Mutational analysis of a minibinder against a thioesterase domain-containing protein

A lone arginine stood out at the binding site on the target, a thioesterase domain-containing protein. It was the only charged residue in the site and the only one on a strand, the rest lying in loops rich in glycine and alanine. None of the binders described here was made or assayed, and all structures and effects on binding are predictions.

Target sequence: MTAVGDPGPFSAHLGFRVVRADGDGAVVEADPGPEHLNGGGILHGGYLSALLDSATGWAVHAAGPEGMIAPHVQLNAQFLKAGVAGQPLVCTATCTSVGGRICTTQGEVTQAGRVIARATGTHAVISRG

Starting binder, 78 residues: QYYEYTPASAEVLNLWNEALMKAKEIDPEGYELFRVLGVQFVDGEISNVELGTAVLEFFEANGFDDEAEAVREFLASQ

The predicted pose of the binder on its target:
């Protein structure tokens, strides 16, 4: 938190920790538990989507000018493999372009050396700082 | 191979999730070995019966009789 800022109440509630956020991208970590499961006993797609949203948001924040505000207008997620409780998640994200009006991102969630989800993000610049 | 979502696979995975929570509380050393089973299962490396058997052994060894009975009923249906 202190090195990279406040994740906000939703991400804090879900236990997401920002490990790095700089011009080369962002890394957000999580420790999934039983509260993050769907009815089939694997990690909920919404939980993984929230993690991808967090990491891509940090990637835009870190890549743009100081004070830039560019919220998501799209997050397109693919769920590639089942995730489980009890194994840590690492979400890495990069800002793939910083435009005057639009930024784009991509993100990837790994668990136990396996890519379990990916996303692309589109962000609308509403303030440059 | 990928995780095949069926009622049976969901049932045994949920039994494993319950066992995982208990293992973390009562056997931290065993927890590390036990939690690998979830990944192996969703990667298709072990079967419903193999996961269920490991879960049953954990519940029996630690005196979780009601939970063990649920796993026995599952295994009998396989």
């Amino acid at each position: 938190m202190t090195a990279v800022g406040d994740p906000g109440p939703f991400s804090a509630h879900l236990g997401f920790r920002v490990v790095r956020a700089d011009g080369d991208g962002a890394v957000v970590e999580a420790d999934p538990g039983p509260e993050h499961l769907n009815g089939g006993g694997i990690l909920h797609g919404g939980y993984l989507s929230a993690l991808l949203d967090s990491a891509t948001g940090w990637a835009v924040h870190a890549a743009g000018p100081e004070g830039m505000i560019a919220p998501h207008v799209q997050l397109n997620a693919q769920f590639l493999k089942a995730g489980v409780a009890g194994q840590p998640l690492v979400c890495t994200a990069t800002c793939t372009s910083v435009g005057g009006r639009i930024c784009t991102t991509q993100g990837e969630v790994t668990q136990a050396g396996r890519v379990i989800a990916r996303a692309t993000g589109t962000h609308a610049v509403i303030s440059r700082g | 191979q990928y995780y095949e979502y069926t009622p049976a696979s969901a049932e045994v995975l949920n039994l494993w999730n319950e066992a995982l929570m208990k293992a973390k509380e009562i056997d931290p050393e065993g927890y590390e070995l036990f939690r690998v089973l979830g990944v192996q299962f969703v990667d298709g490396e072990i079967s419903n019966v193999e996961l269920g058997t490991a879960v049953l052994e954990f519940f029996e060894a630690n005196g979780f009789d009601d939970e063990a009975e649920a796993v026995r009923e599952f295994l009998a249906s396989q």

In the starting model, helix 1 of the binder and the loop preceding it lay along the target's Gly39, Gly40 and Gly41. Helix 2 covered the target loop from Ala82 to Gln87 and reached the arginine, Arg114. Each variant was made from, and compared with, the best design at that point, termed the reference.

(1) Y31V: predicted binding deteriorated sharply against the reference. Tyr31, on binder helix 2, had only grazed the target's Gly86, yet the valine variant could not be placed reliably on the target. So slight a contact does not explain the loss. The ring may have supported the binder's own fold, or the β-branched valine may have suited the helix poorly.

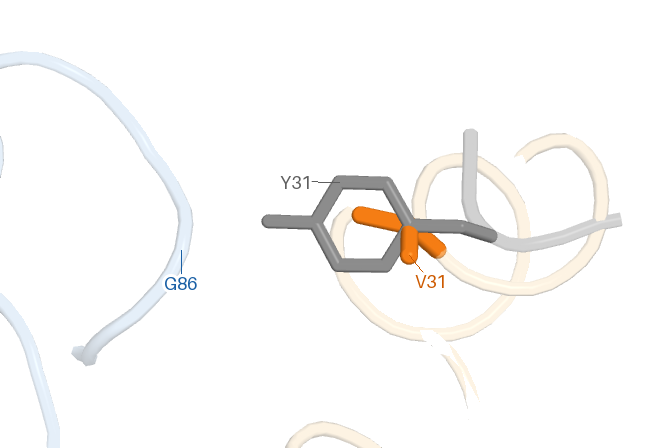
Y31V near target Gly86, superposed on the earlier design's pose, with the old side chain in gray, the new one in orange and the target in blue. Throughout, dashed lines are the polar contacts of just the one model drawn; the discussion ignores those that don't recur across predictions.

(2) With L20A in place, the target was predicted to be engaged less well than by the reference. Leu20 of binder helix 1 had rested against the target's Ala85, whereas alanine kept no lasting contact. A methyl group was probably too short to cover this small nonpolar patch.

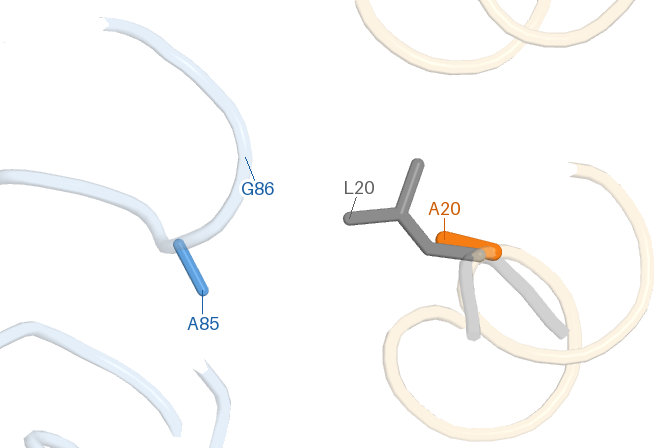
L20A beside target Ala85 and Gly86.

(3) Engineered into the reference, A10R and V42Y greatly loosened modelled binding. The binder's Ala10, on helix 1, had lain against target Gly40, and its Val42, on helix 2, against target Ala82 and Val84. No dependable complex emerged for the variant. Both mutations put large side chains where small ones had fitted, so crowding is plausible, although neither can be blamed individually.

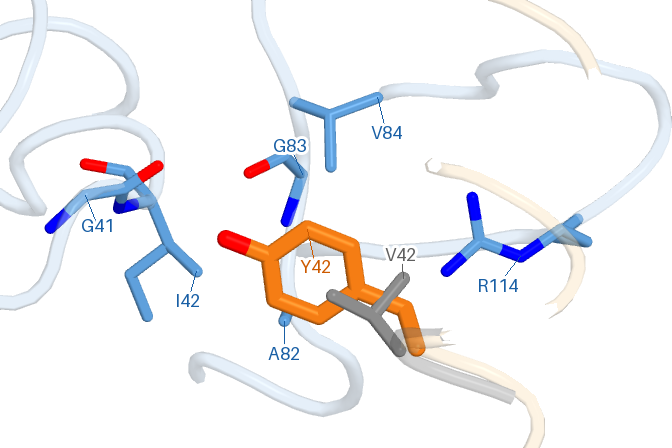
V42Y, superposed on the earlier design's pose, among target residues including Ile42, Ala82, Val84 and Arg114.

(4) According to the structural model, N14D left binding essentially unaffected. Asn14 of binder helix 1 had formed a hydrogen bond to the backbone of target Gly39. Aspartate, which lacks the amide donor, held no stable contact. Elsewhere, binder Trp16 met target Val84, and binder Arg35 gained packing and a backbone hydrogen bond with target Gln87, which may have offset the loss. The mutation was not kept.

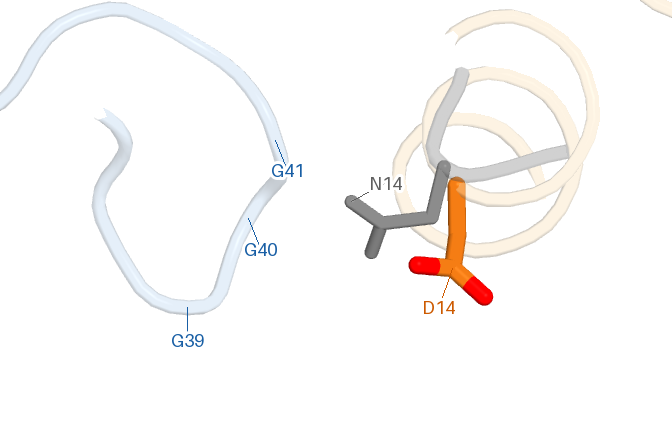
N14D beside target Gly39, Gly40 and Gly41.

(5) The binder bearing L13A outperformed the reference in predicted binding. Alanine at this helix 1 position still lay against target Gly41, as leucine had. Binder Tyr5 gained a hydrogen bond to the backbone of target Gly40, binder Trp16 met target Val84, and binder Arg35 added a backbone hydrogen bond with target Gln87. The smaller residue may have let this particular sequence settle differently against the loops. L13A was carried forward.

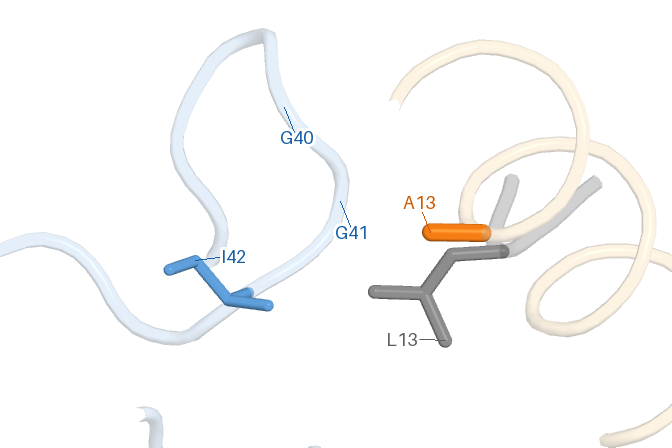
L13A beside target Gly40, Gly41 and Ile42.

(6) When A10S was introduced into the binder, predicted binding weakened. Serine kept the contact with target Gly40, but the binder's loop residue Tyr3 lost its hydrogen bond to that glycine's backbone. A hydroxyl at such a close approach perhaps disturbed the fit around the exposed main chain.

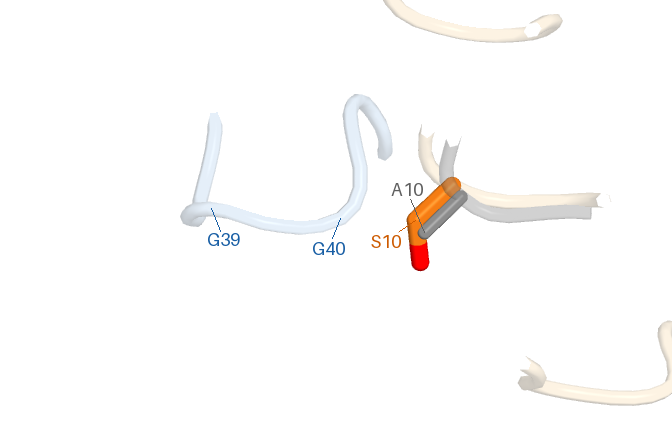
A10S beside target Gly39 and Gly40.

(7) R35D with V42A: computed binding fell far below that of the reference. Arg35 of binder helix 2 had lain along target Gly86 and Gln87, hydrogen bonding to both, while binder Val42 had covered target Ala82 and Val84. The variant found no well-defined binding position. Aspartate has neither the reach nor the donors of arginine, and alanine offers less nonpolar surface than valine, so either mutation could have contributed.

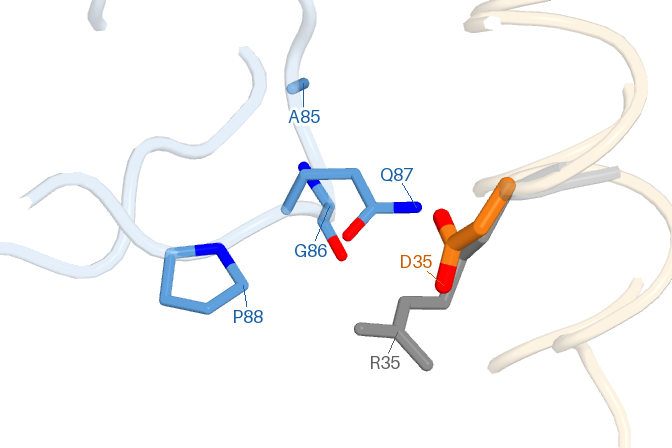
R35D, superposed on the earlier design's pose, beside target Ala85 to Pro88.

(8) With L20M and V42D in place, modelled engagement of the target was far poorer than for the reference. The binder's Leu20 had contacted target Ala85, and its Val42 target Ala82 and Val84, but the new complex was too uncertain for contacts to be assigned. Methionine is a fairly conservative replacement, whereas burying a carboxylate against nonpolar groups is costly. V42D is therefore the likelier cause, though it was not examined alone.

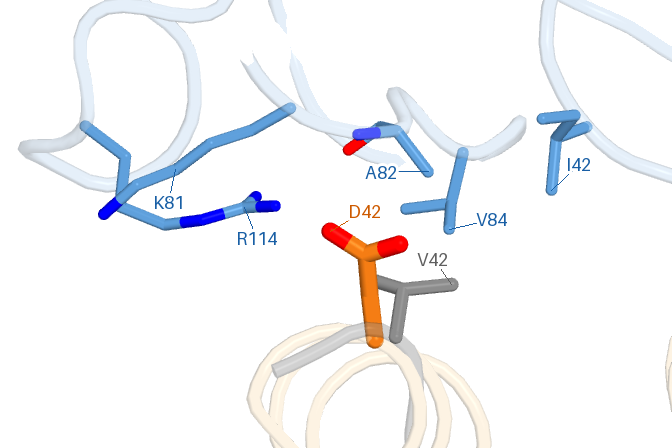
V42D, superposed on the earlier design's pose, with target Ile42, Lys81, Ala82, Val84 and Arg114.

(9) Engineered into the reference, the E4H mutation preserved predicted binding. Neither glutamate nor histidine at this binder loop position made persistent contact with the target. Binder Tyr5 lost its hydrogen bond to the backbone of target Gly40 without evident cost, suggesting that this bond mattered little. The reference was unchanged.

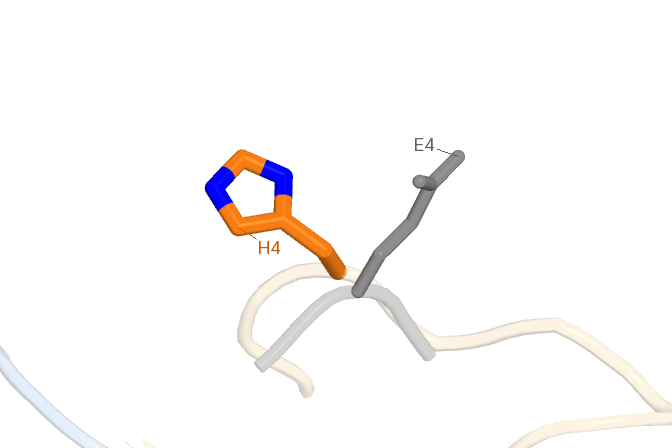
E4H in the binder, with no target residue near enough to be drawn.

(10) According to the structural model, W16R and E73K together increased binding. On binder helix 1, Trp16 had leaned on target Val84, and arginine instead donated a hydrogen bond to the backbone of target Ala85. Position 73, on binder helix 4, had no regular target contact before or after, and the bond from binder Tyr5 to target Gly40 was again lost. A long donor reaching an exposed loop carbonyl is the more direct explanation, but the charge reversal on helix 4 may also have helped. Both mutations were carried forward.

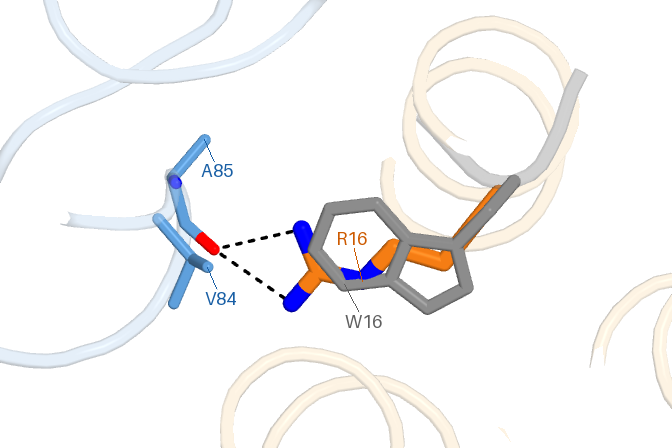
W16R beside target Val84 and Ala85.

(11) The binder bearing V39F and D43Y was predicted to underperform the reference by a wide margin. On binder helix 2, Val39 had fitted against target Gln87 and Ala112, and Asp43 had formed a salt bridge with target Arg114. No credible placement was obtained for the variant. Two aromatic rings one turn apart may have overfilled this face, and tyrosine also removed the charge that had paired with the arginine.

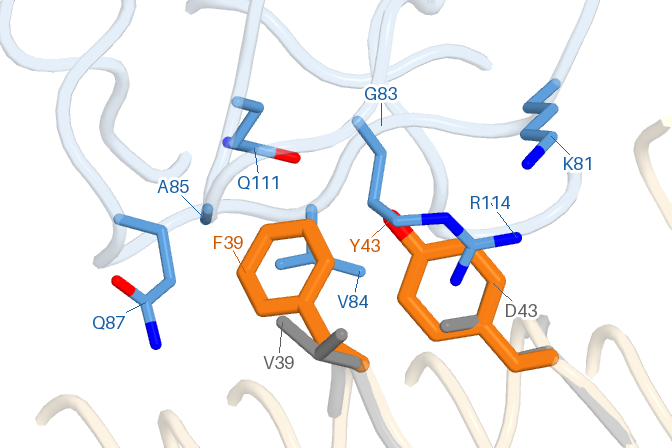
V39F and D43Y, superposed on the earlier design's pose, with target residues including Lys81, Val84, Gln87 and Arg114.

(12) When Y2N and A13L were introduced, predicted binding improved. Binder position 2, in a loop, held no steady contact in either form, while the restored Leu13 touched target Ile42 as well as Gly41. This added nonpolar contact may have helped. However, alanine had been preferred in variant 5, so either the preference depended on the surrounding sequence or Y2N supplied the gain. This variant became the reference.

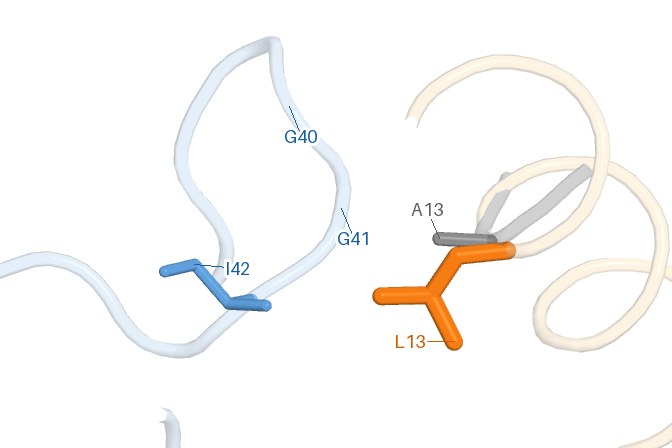
A13L beside target Gly40, Gly41 and Ile42.

(13) N14R with D43E: modelled binding deteriorated relative to the reference. Arginine at binder position 14 gave up the hydrogen bond to the backbone of target Gly39 and found no replacement, whereas binder Glu43 retained both packing and the salt bridge with target Arg114. The missing bond was the visible change, but its loss had been tolerated in variant 4, so the bulk of arginine or the extra length of glutamate may have mattered too.

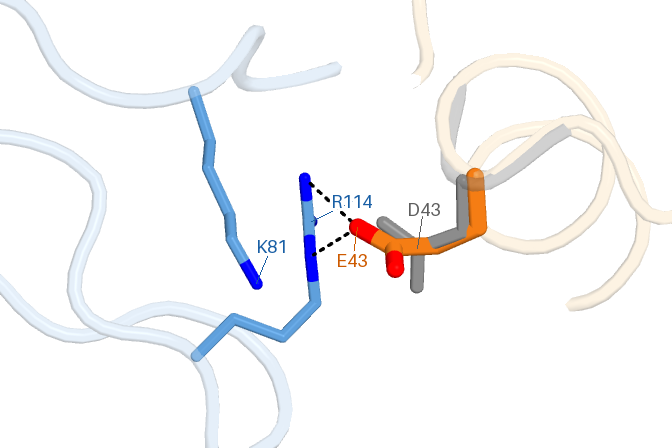
D43E beside target Lys81 and Arg114.

(14) With D43S in place, the target was expected to be bound more weakly than by the reference. Serine only brushed target Arg114, the salt bridge disappeared, and binder Val39 also lost contact with that arginine. As a single mutation, this gave the clearest indication that an acidic side chain suited binder position 43.

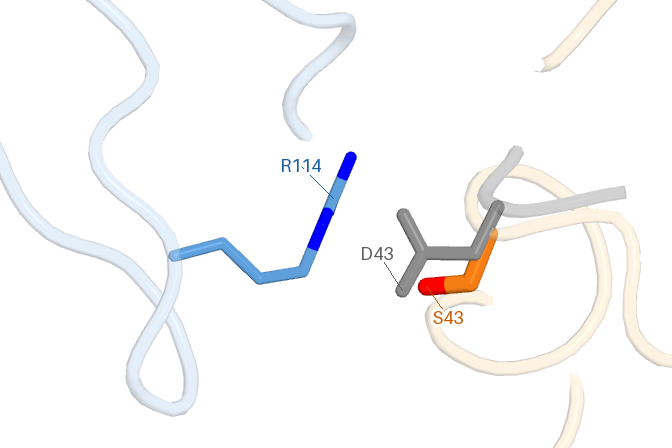
D43S beside target Arg114.

(15) Engineered into the reference, R16W and V71A loosened computed binding. Binder position 16 exchanged its hydrogen bond to the backbone of target Ala85 for the earlier contact with target Val84. Position 71, on binder helix 4, had no consistent target contact as either residue. The result agreed with variant 10 in favoring arginine, although V71A might have weakened the binder's internal packing.

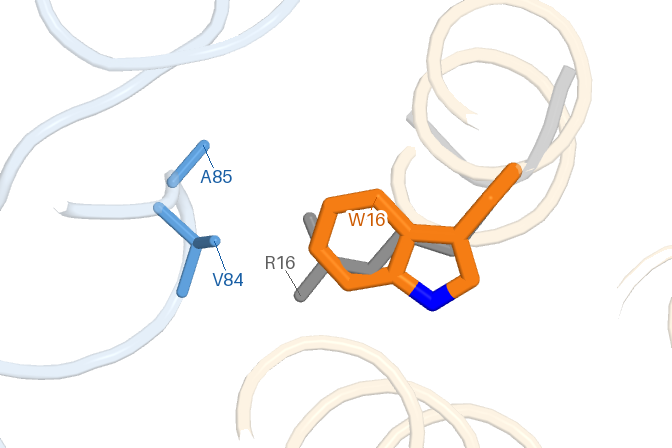
R16W beside target Val84 and Ala85.

(16) According to the structural model, V42A and D43E decreased binding. Where binder Val42 had sat against target Ala82 and Val84, alanine merely skimmed these residues and Arg114. Binder Glu43 again kept the salt bridge. Lost nonpolar packing is a reasonable explanation, but both variants containing D43E fared worse, so the longer acid cannot be assumed harmless.

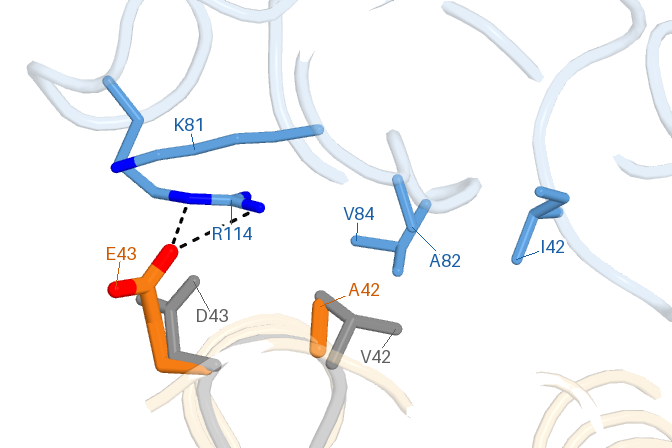
V42A and D43E with target Ile42, Lys81, Ala82, Val84 and Arg114.

(17) The binder bearing L20E and R35S greatly underperformed the reference in predicted binding. Glutamate at binder position 20 made only glancing contact with target Ala85 and Gly86, in place of leucine's packing against the alanine. Binder Ser35 still touched target Gly86 and Gln87 and kept one hydrogen bond to the glutamine, but both backbone hydrogen bonds were lost. The two mutations probably weakened the hold on the same loop, in unknown shares.

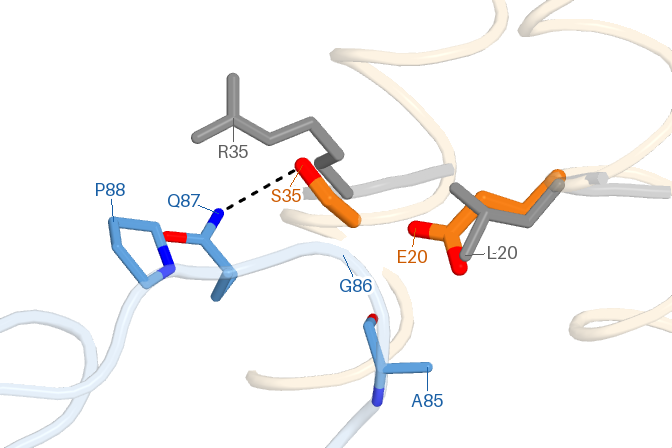
L20E and R35S beside target Ala85 to Pro88.

The best design overall was variant 12, which was predicted to bind far better than the starting binder and had a confidently modelled interface. It carried Y2N, W16R and E73K, position 13 having returned to leucine.

Final sequence: QNYEYTPASAEVLNLRNEALMKAKEIDPEGYELFRVLGVQFVDGEISNVELGTAVLEFFEANGFDDEAEAVRKFLASQ

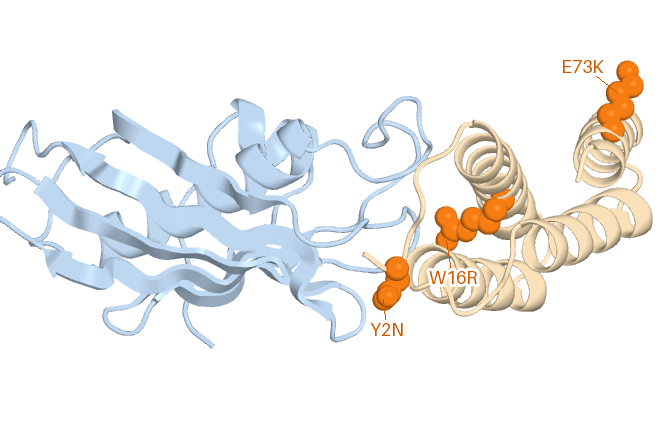
The final complex, with the target in pale blue, the binder in pale orange and side chains that differ from the start as orange spheres.

Taken together, the predictions favored a binder that offered hydrogen bond donors to the exposed backbone of the target's loops and an acid to its arginine. Binder Arg35 served target Gly86 and Gln87, binder Arg16 reached target Ala85, and binder Asp43 paired with target Arg114, although neither binder arginine was mutated alone. The binder's Asn14 and Asn17 bonded to target Gly39 and Gly41 respectively; the first tolerated aspartate and the second was never varied. Also unvaried were binder Tyr3, Tyr5 and Met21, whose final partners included target Ile42, Asn38 and Pro34 respectively.

Between these polar contacts, the predictions favored nonpolar side chains of matching size: alanine at binder position 10 against target Gly40, leucine at 20 over target Ala85, and valines at 39 and 42 against target Ala112 and the Ala82–Val84 patch. Binder position 13 accepted alanine or leucine, and Tyr31 was better retained despite its marginal contact. The models argued against shortening binder Leu20 or placing serine at 10 or 43 and, on the evidence of paired mutations only, against aromatic bulk at 39, 42 and 43, acids at 20 and 42, and short side chains at 35 and 42.